User: The target is an ACT domain-containing protein from Planctomycetota.

Target sequence: MRIVKQLAVFLENQPGALLRVTEDLAKNSINILALAVSDTVDHAVVRLVVDEPKKATHLLGEAGVLVVENDLVEVNVANDPGQLTRICKTLETIGSNIEYAYGSAPKDGNSLIYLRIKDAESVLEKLKNEDF

Starting nanobody, numbered sequentially along the chain: QVQLQESGGGLVQAGGSLRLSCAASGSTGAFQIMGWYRQAPGKLRELVAAINLDGSTNYADSVKGRFTISRDNAKNTVYLQMNSLKAEDTAVYYCNAIGEINGREYLYWGQGTQVTVSS

Predicted structure:
């Protein structure tokens, strides 16, 4: 388990907006490790986990793209039933709530799960005392 | 409902100064980012300056050294001090803010205030 940066990228709901962001990242050799899209009334929020978050934030900021950095808890779980349930039970016991979660594609029989949790560093310390 | 209201725009001679203010109402907490964008006639909207909750700032190259962004978290207000104004600074200036509710980010825009720099 570790803390990673999420980029929350704010895009107007116009054709090609996401394409331009992904092209800029690719031209600068930045890999997208995970992605989730949320629509709002006036815009889309694209949540990205990338391999070079400081470089990505700088690149997008210079292009005038609104980006917020947030902490996520990254969890590597075996692709077995009930693994997410164990994490959720532990979080309930310590009084923490998952605001949202998303995953990456499975690799080598494991999946990476990204959790948005308030006070992520404190929660990570408590989760490390459990065998995950 | 979060609402952003800009003030402080107007007509100023080149070399002069203006201070823009933007007050947010309807929020129950501090914003993650507050900032200023501008749009001149016939041009795309561009970033002017942004300030994070921790006080770190980002400026467009065209305004570095002339403009200073600051914020007052107790008043949920962001300021833009604009010094050494040039004709090319003429634009509508928009305040924005990004807030978080239950882990989700929301983007808010003001109505804009006109800044006109006469030569």
């Amino acid at each position: 388990m570790r803390i990673v940066k999420q980029l929350a990228v704010f895009l107007e709901n116009q054709p090609g907006a996401l394409l331009r962001v992904t092209e800029d990242l690719a031209k600068n050799s930045i890999n997208i490790l995970a992605l989730a899209v949320s629509d709002t009334v006036d815009h889309a929020v694209v949540r990205l986990v990338v391999d070079e978050p400081k470089k990505a934030t700088h690149l997008l900021g210079e292009a005038g793209v609104l980006v917020v950095e947030n902490d996520l808890v990254e969890v590597n779980v075996a692709n077995d039933p009930g693994q997410l349930t164990r994490i959720c039970k532990t979080l309930e016991t310590i009084g923490s709530n998952i605001e949202y979660a998303y995953g990456s594609a499975p690799k080598d029989g494991n999946s990476l799960i990204y959790l948005r949790i308030k006070d992520a560093e404190s929660v990570l310390e408590k989760l490390k005392n459990e065998d995950f | 409902q979060v609402q952003l209201q800009e003030s402080g725009g107007g007509l100023v001679q080149a070399g002069g100064s203006l201070r823009l203010s933007c007050a947010a109402s309807g929020s129950t907490g501090a914003f993650q980012i507050m900032g200023w964008y501008r749009q001149a006639p016939g041009k795309l909207r561009e970033l002017v300056a942004a300030i994070n909750l921790d006080g770190s700032t980002n400026y467009a190259d065209s305004v570095k050294g002339r403009f200073t962004i600051s914020r007052d978290n107790a008043k949920n207000t962001v300021y833009l001090q604009m010094n050494s104004l040039k004709a090319e600074d003429t634009a509508v200036y928009y305040c924005n803010a990004i807030g978080e509710i239950n882990g989700r980010e929301y983007l808010y825009w003001g109505q804009g205030t006109q800044v006109t720099v006469s030569s």

Advisor: All structures and outcomes here come from prediction rather than measurement, so real binding may differ.

User: What does I98F/L107Y do in the nanobody's CDR3?

Advisor: The mutant comes out behind in the prediction. In the starting design, I98 rests against the target's F10, L66 and V68, and L107 against its F10, H43 and L66. With the aromatic replacements, no reliable bound arrangement emerges. Larger rings may crowd this mostly hydrophobic patch, though neither change can be blamed alone.

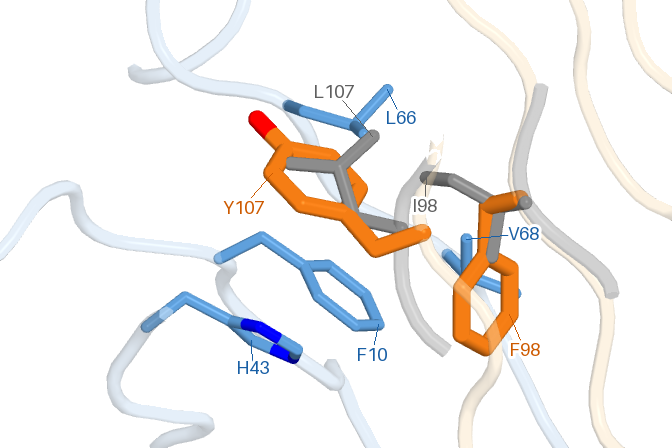
I98F/L107Y beside target F10, H43, L66 and V68, with old side chains gray, new ones orange and target residues blue. Only one of the repeated predictions is pictured each time, with dashes for its possible hydrogen bonds; the text goes by what most predictions agree on, which may be fewer bonds.

User: And E100N/L107Y?

Advisor: This pair also ranks worse. The binder's E100 forms a salt bridge with target R116, which neutral asparagine cannot keep, but the mutant's placement is too uncertain to read new contacts. L107Y appears in both mutants, making it a suspect without isolating it.

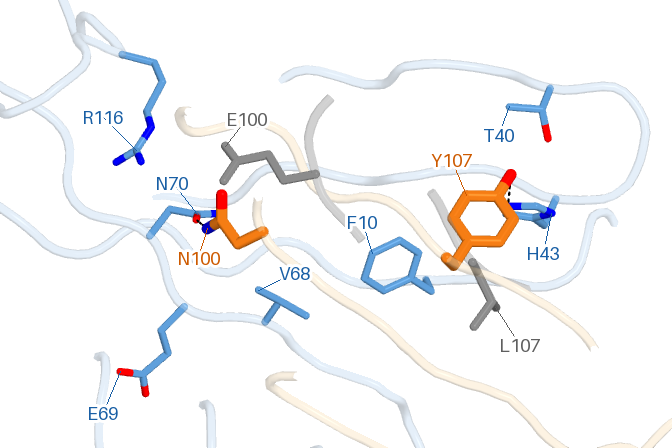
E100N/L107Y near target F10, H43, N70 and R116.

User: What about E105V/Y106I, in the same loop?

Advisor: It is predicted to be damaging. The binder's E105 lies against target A8 and F10, pairs with the charge of R47 and hydrogen-bonds to N70, while binder Y106 has no consistent contact. The mutant cannot be placed with confidence. Valine may be a poor fit for this partly polar spot, or replacing Y106 may unsettle the loop.

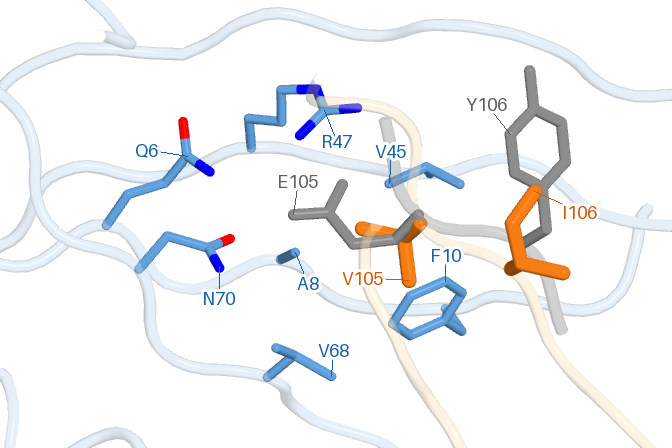
E105V/Y106I with target A8, F10, R47 and N70.

User: How does N58Y/G103L fare?

Advisor: It comes out far ahead in the prediction and becomes the current lead. In CDR2, N58 only grazes G61 on a target helix, whereas tyrosine settles against it. In CDR3, G103 hardly reaches the target, whereas leucine nestles against target E99, R116, I117 and K118. Binder R104 also gains a salt bridge and a hydrogen bond with target E99, the latter to its backbone, and framework L47 meets target L66. Both larger side chains plausibly fill unused space, but this mutant cannot divide the credit.

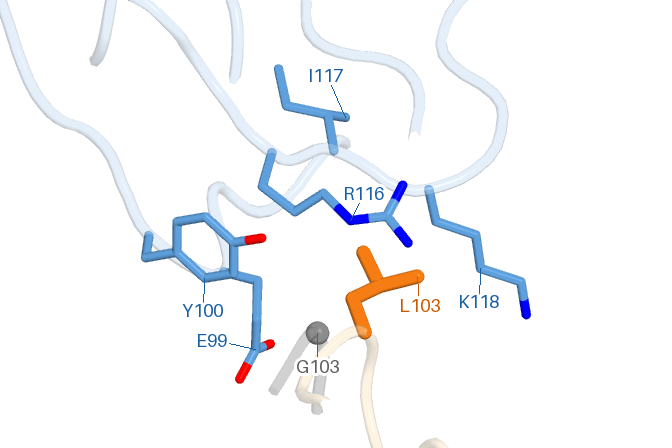
G103L among target E99, Y100, R116, I117 and K118.

User: What happens with E100Y/L107I on that lead?

Advisor: The pair is predicted to be tolerated, with no real gain, so the lead stays. Tyrosine gives up the salt bridge to target R116 but leans on target N70 and hydrogen-bonds to it. Isoleucine keeps leucine's contacts with target F10 and H43. Binder E105 gains contact with target A8, while binder R104 loses it with target Y100. The R116 salt bridge therefore seems replaceable.

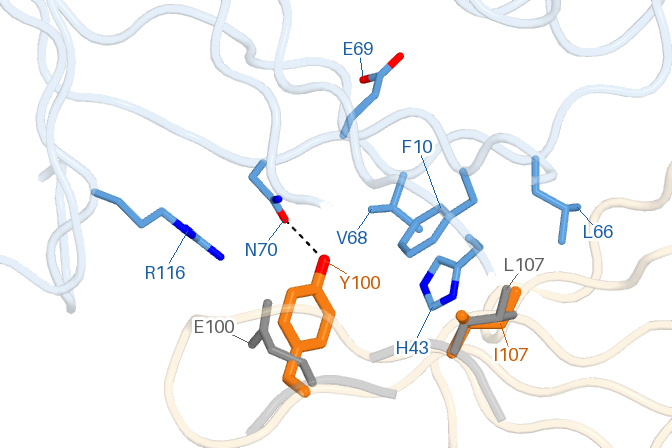
E100Y/L107I near target F10, H43, N70 and R116.

User: And I98G/E100K/R104T?

Advisor: That mutant ranks far worse, with no dependable bound structure. Glycine removes the side chain covering target F10 and L66. Lysine puts a positive charge where the binder had paired with target R116. Threonine is too short to reproduce arginine's contacts with target E99 and Y100. Any of these could contribute.

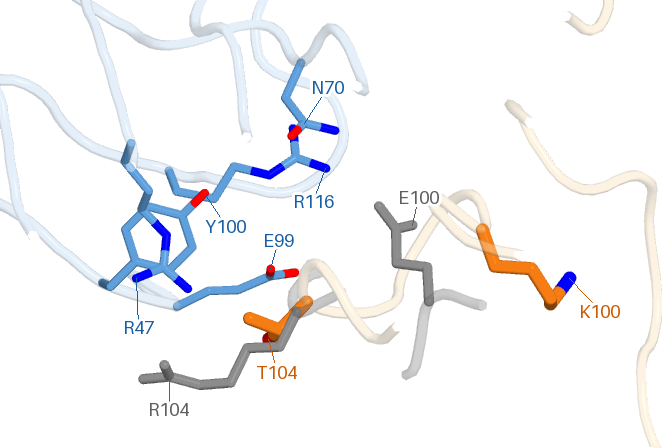
E100K and R104T with target R47, N70, E99, Y100 and R116.

User: What does N102K do by itself?

Advisor: It leaves the ranking about level and is not kept. Asparagine and lysine at this CDR3 position both merely brush target E99. Despite the opposite charges, no salt bridge appears.

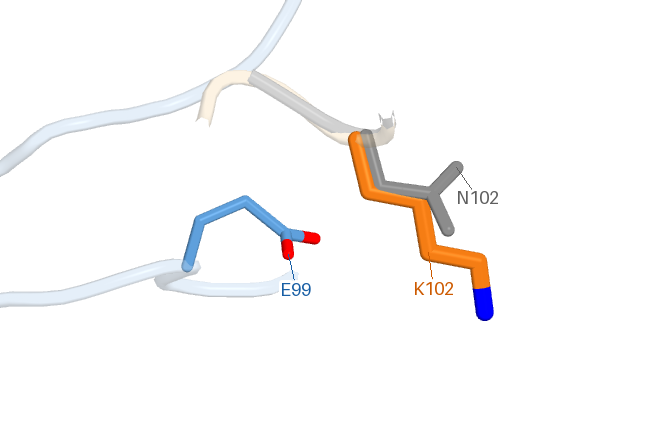
N102K next to target E99.

User: How about L103F?

Advisor: The prediction puts it far behind the current lead. Phenylalanine still touches target E99, R116 and K118, but loses leucine's contact with I117. Binder R104 also loses its salt bridge and hydrogen bond to target E99, and binder L47 parts from target L66. The flat, rigid ring probably fits less well than branched leucine and shifts the surrounding interface.

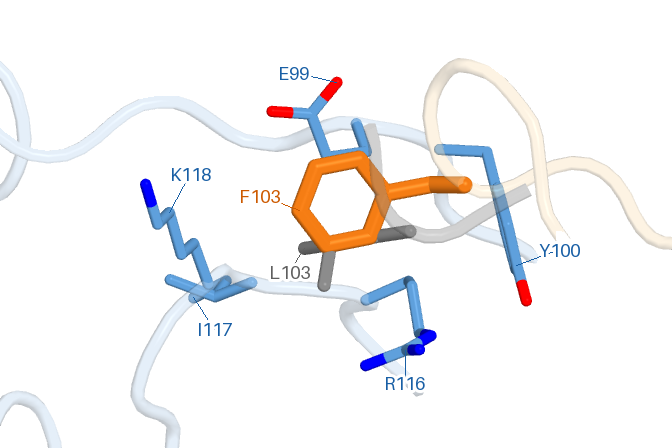
L103F against target E99, R116, I117 and K118.

User: What is the effect of L107N?

Advisor: It is predicted to be tolerated, and the lead is unchanged. Asparagine sits against target F10 and H43 as leucine does, and binder E105 picks up contact with target A8. This position apparently does not need a hydrophobic side chain.

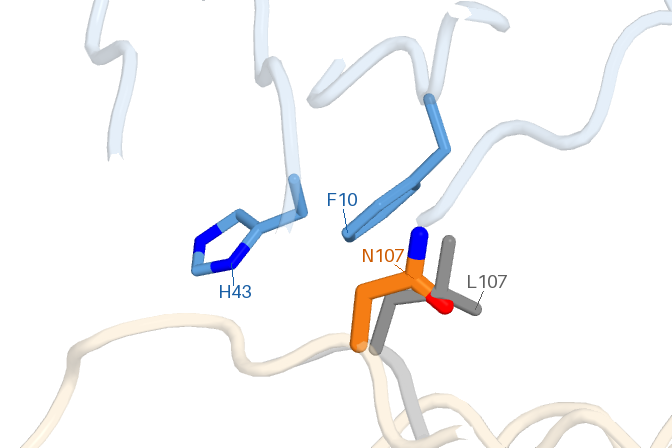
L107N beside target F10 and H43.

User: And E105N?

Advisor: This change is predicted to be advantageous and joins the current lead. Asparagine keeps the contact with target F10 but gives up glutamate's salt bridge to target R47 and hydrogen bond to target N70. Binder E100 now bonds to N70 instead. The contacts do not fully explain the gain. Possibly a short, neutral, polar side chain is easier to bury beside F10 than a charged one.

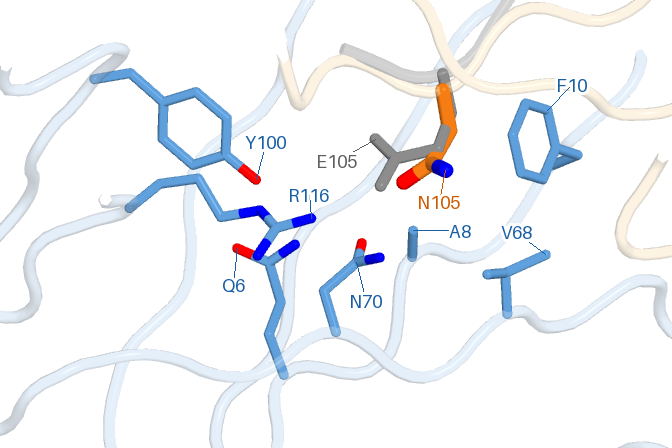
E105N near target A8, F10, V68 and N70.

User: What does Y58N/L107N do?

Advisor: It ranks far worse than the current lead. The binder's Y58 lies against target E62 and G64 in that lead, while the restored asparagine only skims G61. N107 retains the contacts with target F10 and H43, but binder I98 loses target V68. Since L107N alone was tolerated on the previous lead, losing the tyrosine is the likelier cause.

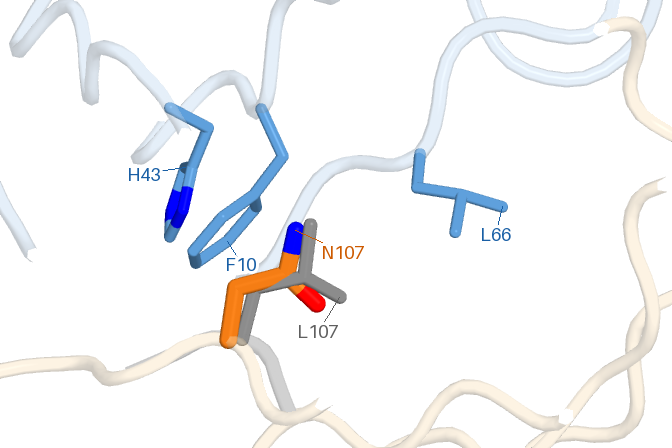
L107N with target F10, H43 and L66.

User: How does L107Q compare?

Advisor: It finishes roughly even in the prediction and is not carried forward. Glutamine stays against target F10, and the packing with target H43 gives way to a hydrogen bond involving backbone. Framework Y37 gains contact with target E12, while binder I98 loses target V68 and binder E100 loses its bond to target N70. These gains and losses may offset one another.

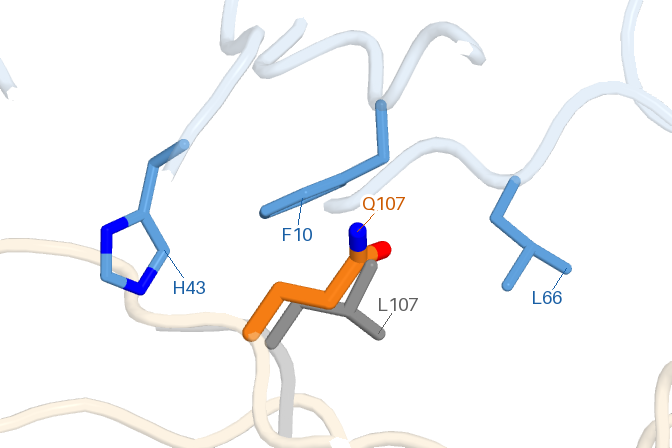
L107Q beside target F10, H43 and L66.

User: What about Q32Y, in CDR1?

Advisor: It ranks about the same, so the lead keeps Q32. Both side chains rest on target V68, and binder E100 loses its hydrogen bond to target N70. The ring finds no additional partner on this strand.

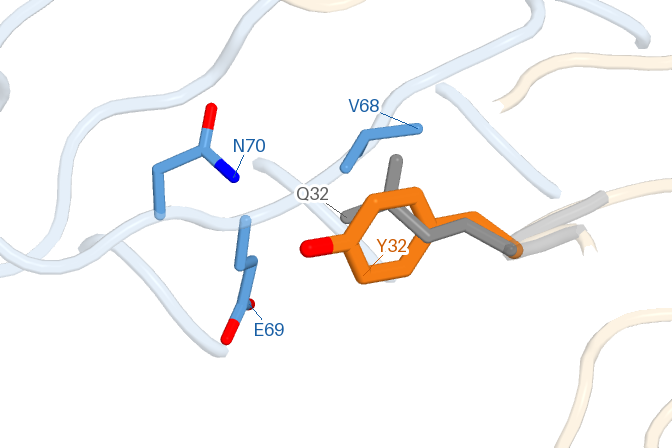
Q32Y near target V68, E69 and N70.

User: And I33L/N52Y/R104Y, across the three CDRs?

Advisor: This mutant comes out ahead in the prediction and becomes the current lead. In CDR1, I33 sits on target V68, while leucine makes only glancing contact there. In CDR2, N52 has no stable partner, but tyrosine covers target V67 and V68 and hydrogen-bonds to the V67 backbone.

In CDR3, Y104 keeps arginine's bond to the target E99 backbone and its contact with target Y100. It loses the salt bridge to E99 but also removes a positive charge near target R47. Elsewhere, binder Q32 and Y37 gain bonds to the backbone of target E69 and G64, respectively, and binder Y58 trades target G64 for H58. Better coverage of the strand and less repulsion could both help, though no single change is isolated.

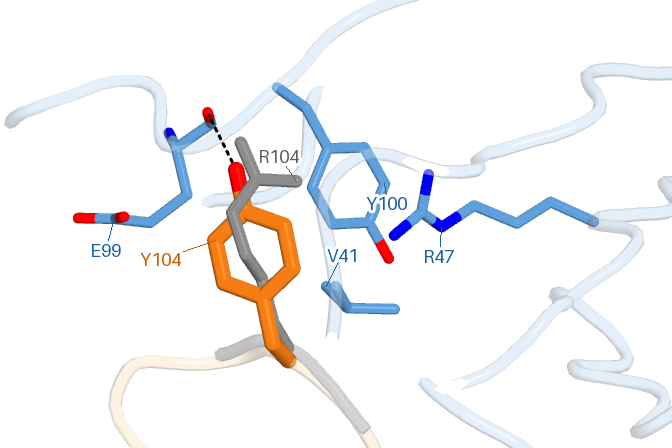
R104Y among target V41, R47, E99 and Y100.

User: What does Q32L/G99V/N102D do?

Advisor: The combination is predicted to be tolerated but does not displace the lead. Leucine keeps the contact with target V68 and loses the bond to the target E69 backbone. Binder position 99 has no lasting contact as glycine or valine, and D102, like asparagine, scarcely reaches target E99. Binder N105 replaces binder E100 in bonding to target N70 and loses target A8, while binder Y104 gains packing on target E99.

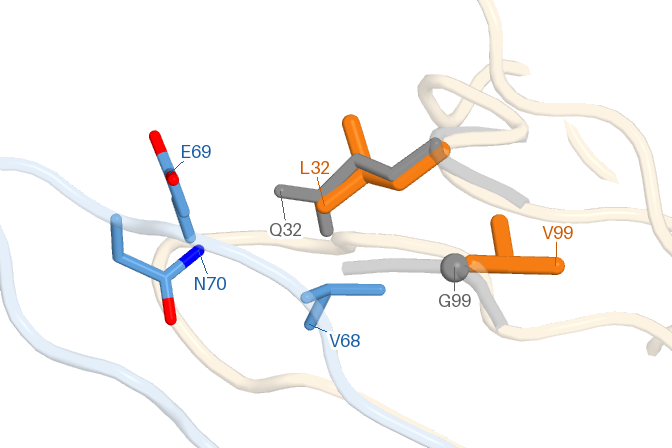
Q32L and G99V near target V68, E69 and N70.

User: Which design is best overall, and what does this target want from a binder?

Advisor: The best carries I33L/N52Y/N58Y/G103L/R104Y/E105N. It ranks far better than the start, and its interface is predicted with confidence.

Final sequence: QVQLQESGGGLVQAGGSLRLSCAASGSTGAFQLMGWYRQAPGKLRELVAAIYLDGSTYYADSVKGRFTISRDNAKNTVYLQMNSLKAEDTAVYYCNAIGEINLYNYLYWGQGTQVTVSS

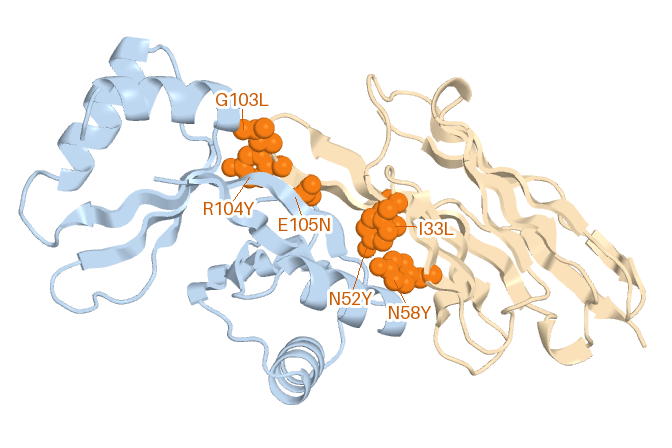
The whole final complex, with the target pale blue, the binder pale orange and side chains that differ from the start as orange spheres.

The predictions favor covering the target's hydrophobic F10, L66 and V68 while hydrogen-bonding to nearby backbone. Binder I98 sits on that patch, with framework Y37, L47 and W109 around target G64 and L66. The clearest preferences in the binder are tyrosine at 58 against the target helix, leucine at 103 against target R116 to K118, and neutral, polar asparagine at 105 beside target F10. Tyrosines at binder 52 and 104 combine packing with bonds to the target backbone, although their support comes only from a combined mutant.

Salt bridges seem less important than fit, and binder positions 32, 102 and 107 accept several side chains without improving. The predictions argue against phenylalanine at binder 103 and a return to asparagine at 58. Less certainly, because they appear only in combinations, they also discourage glycine or phenylalanine at 98, valine at 105, tyrosine at 107 and a positive charge at 100 facing target R116.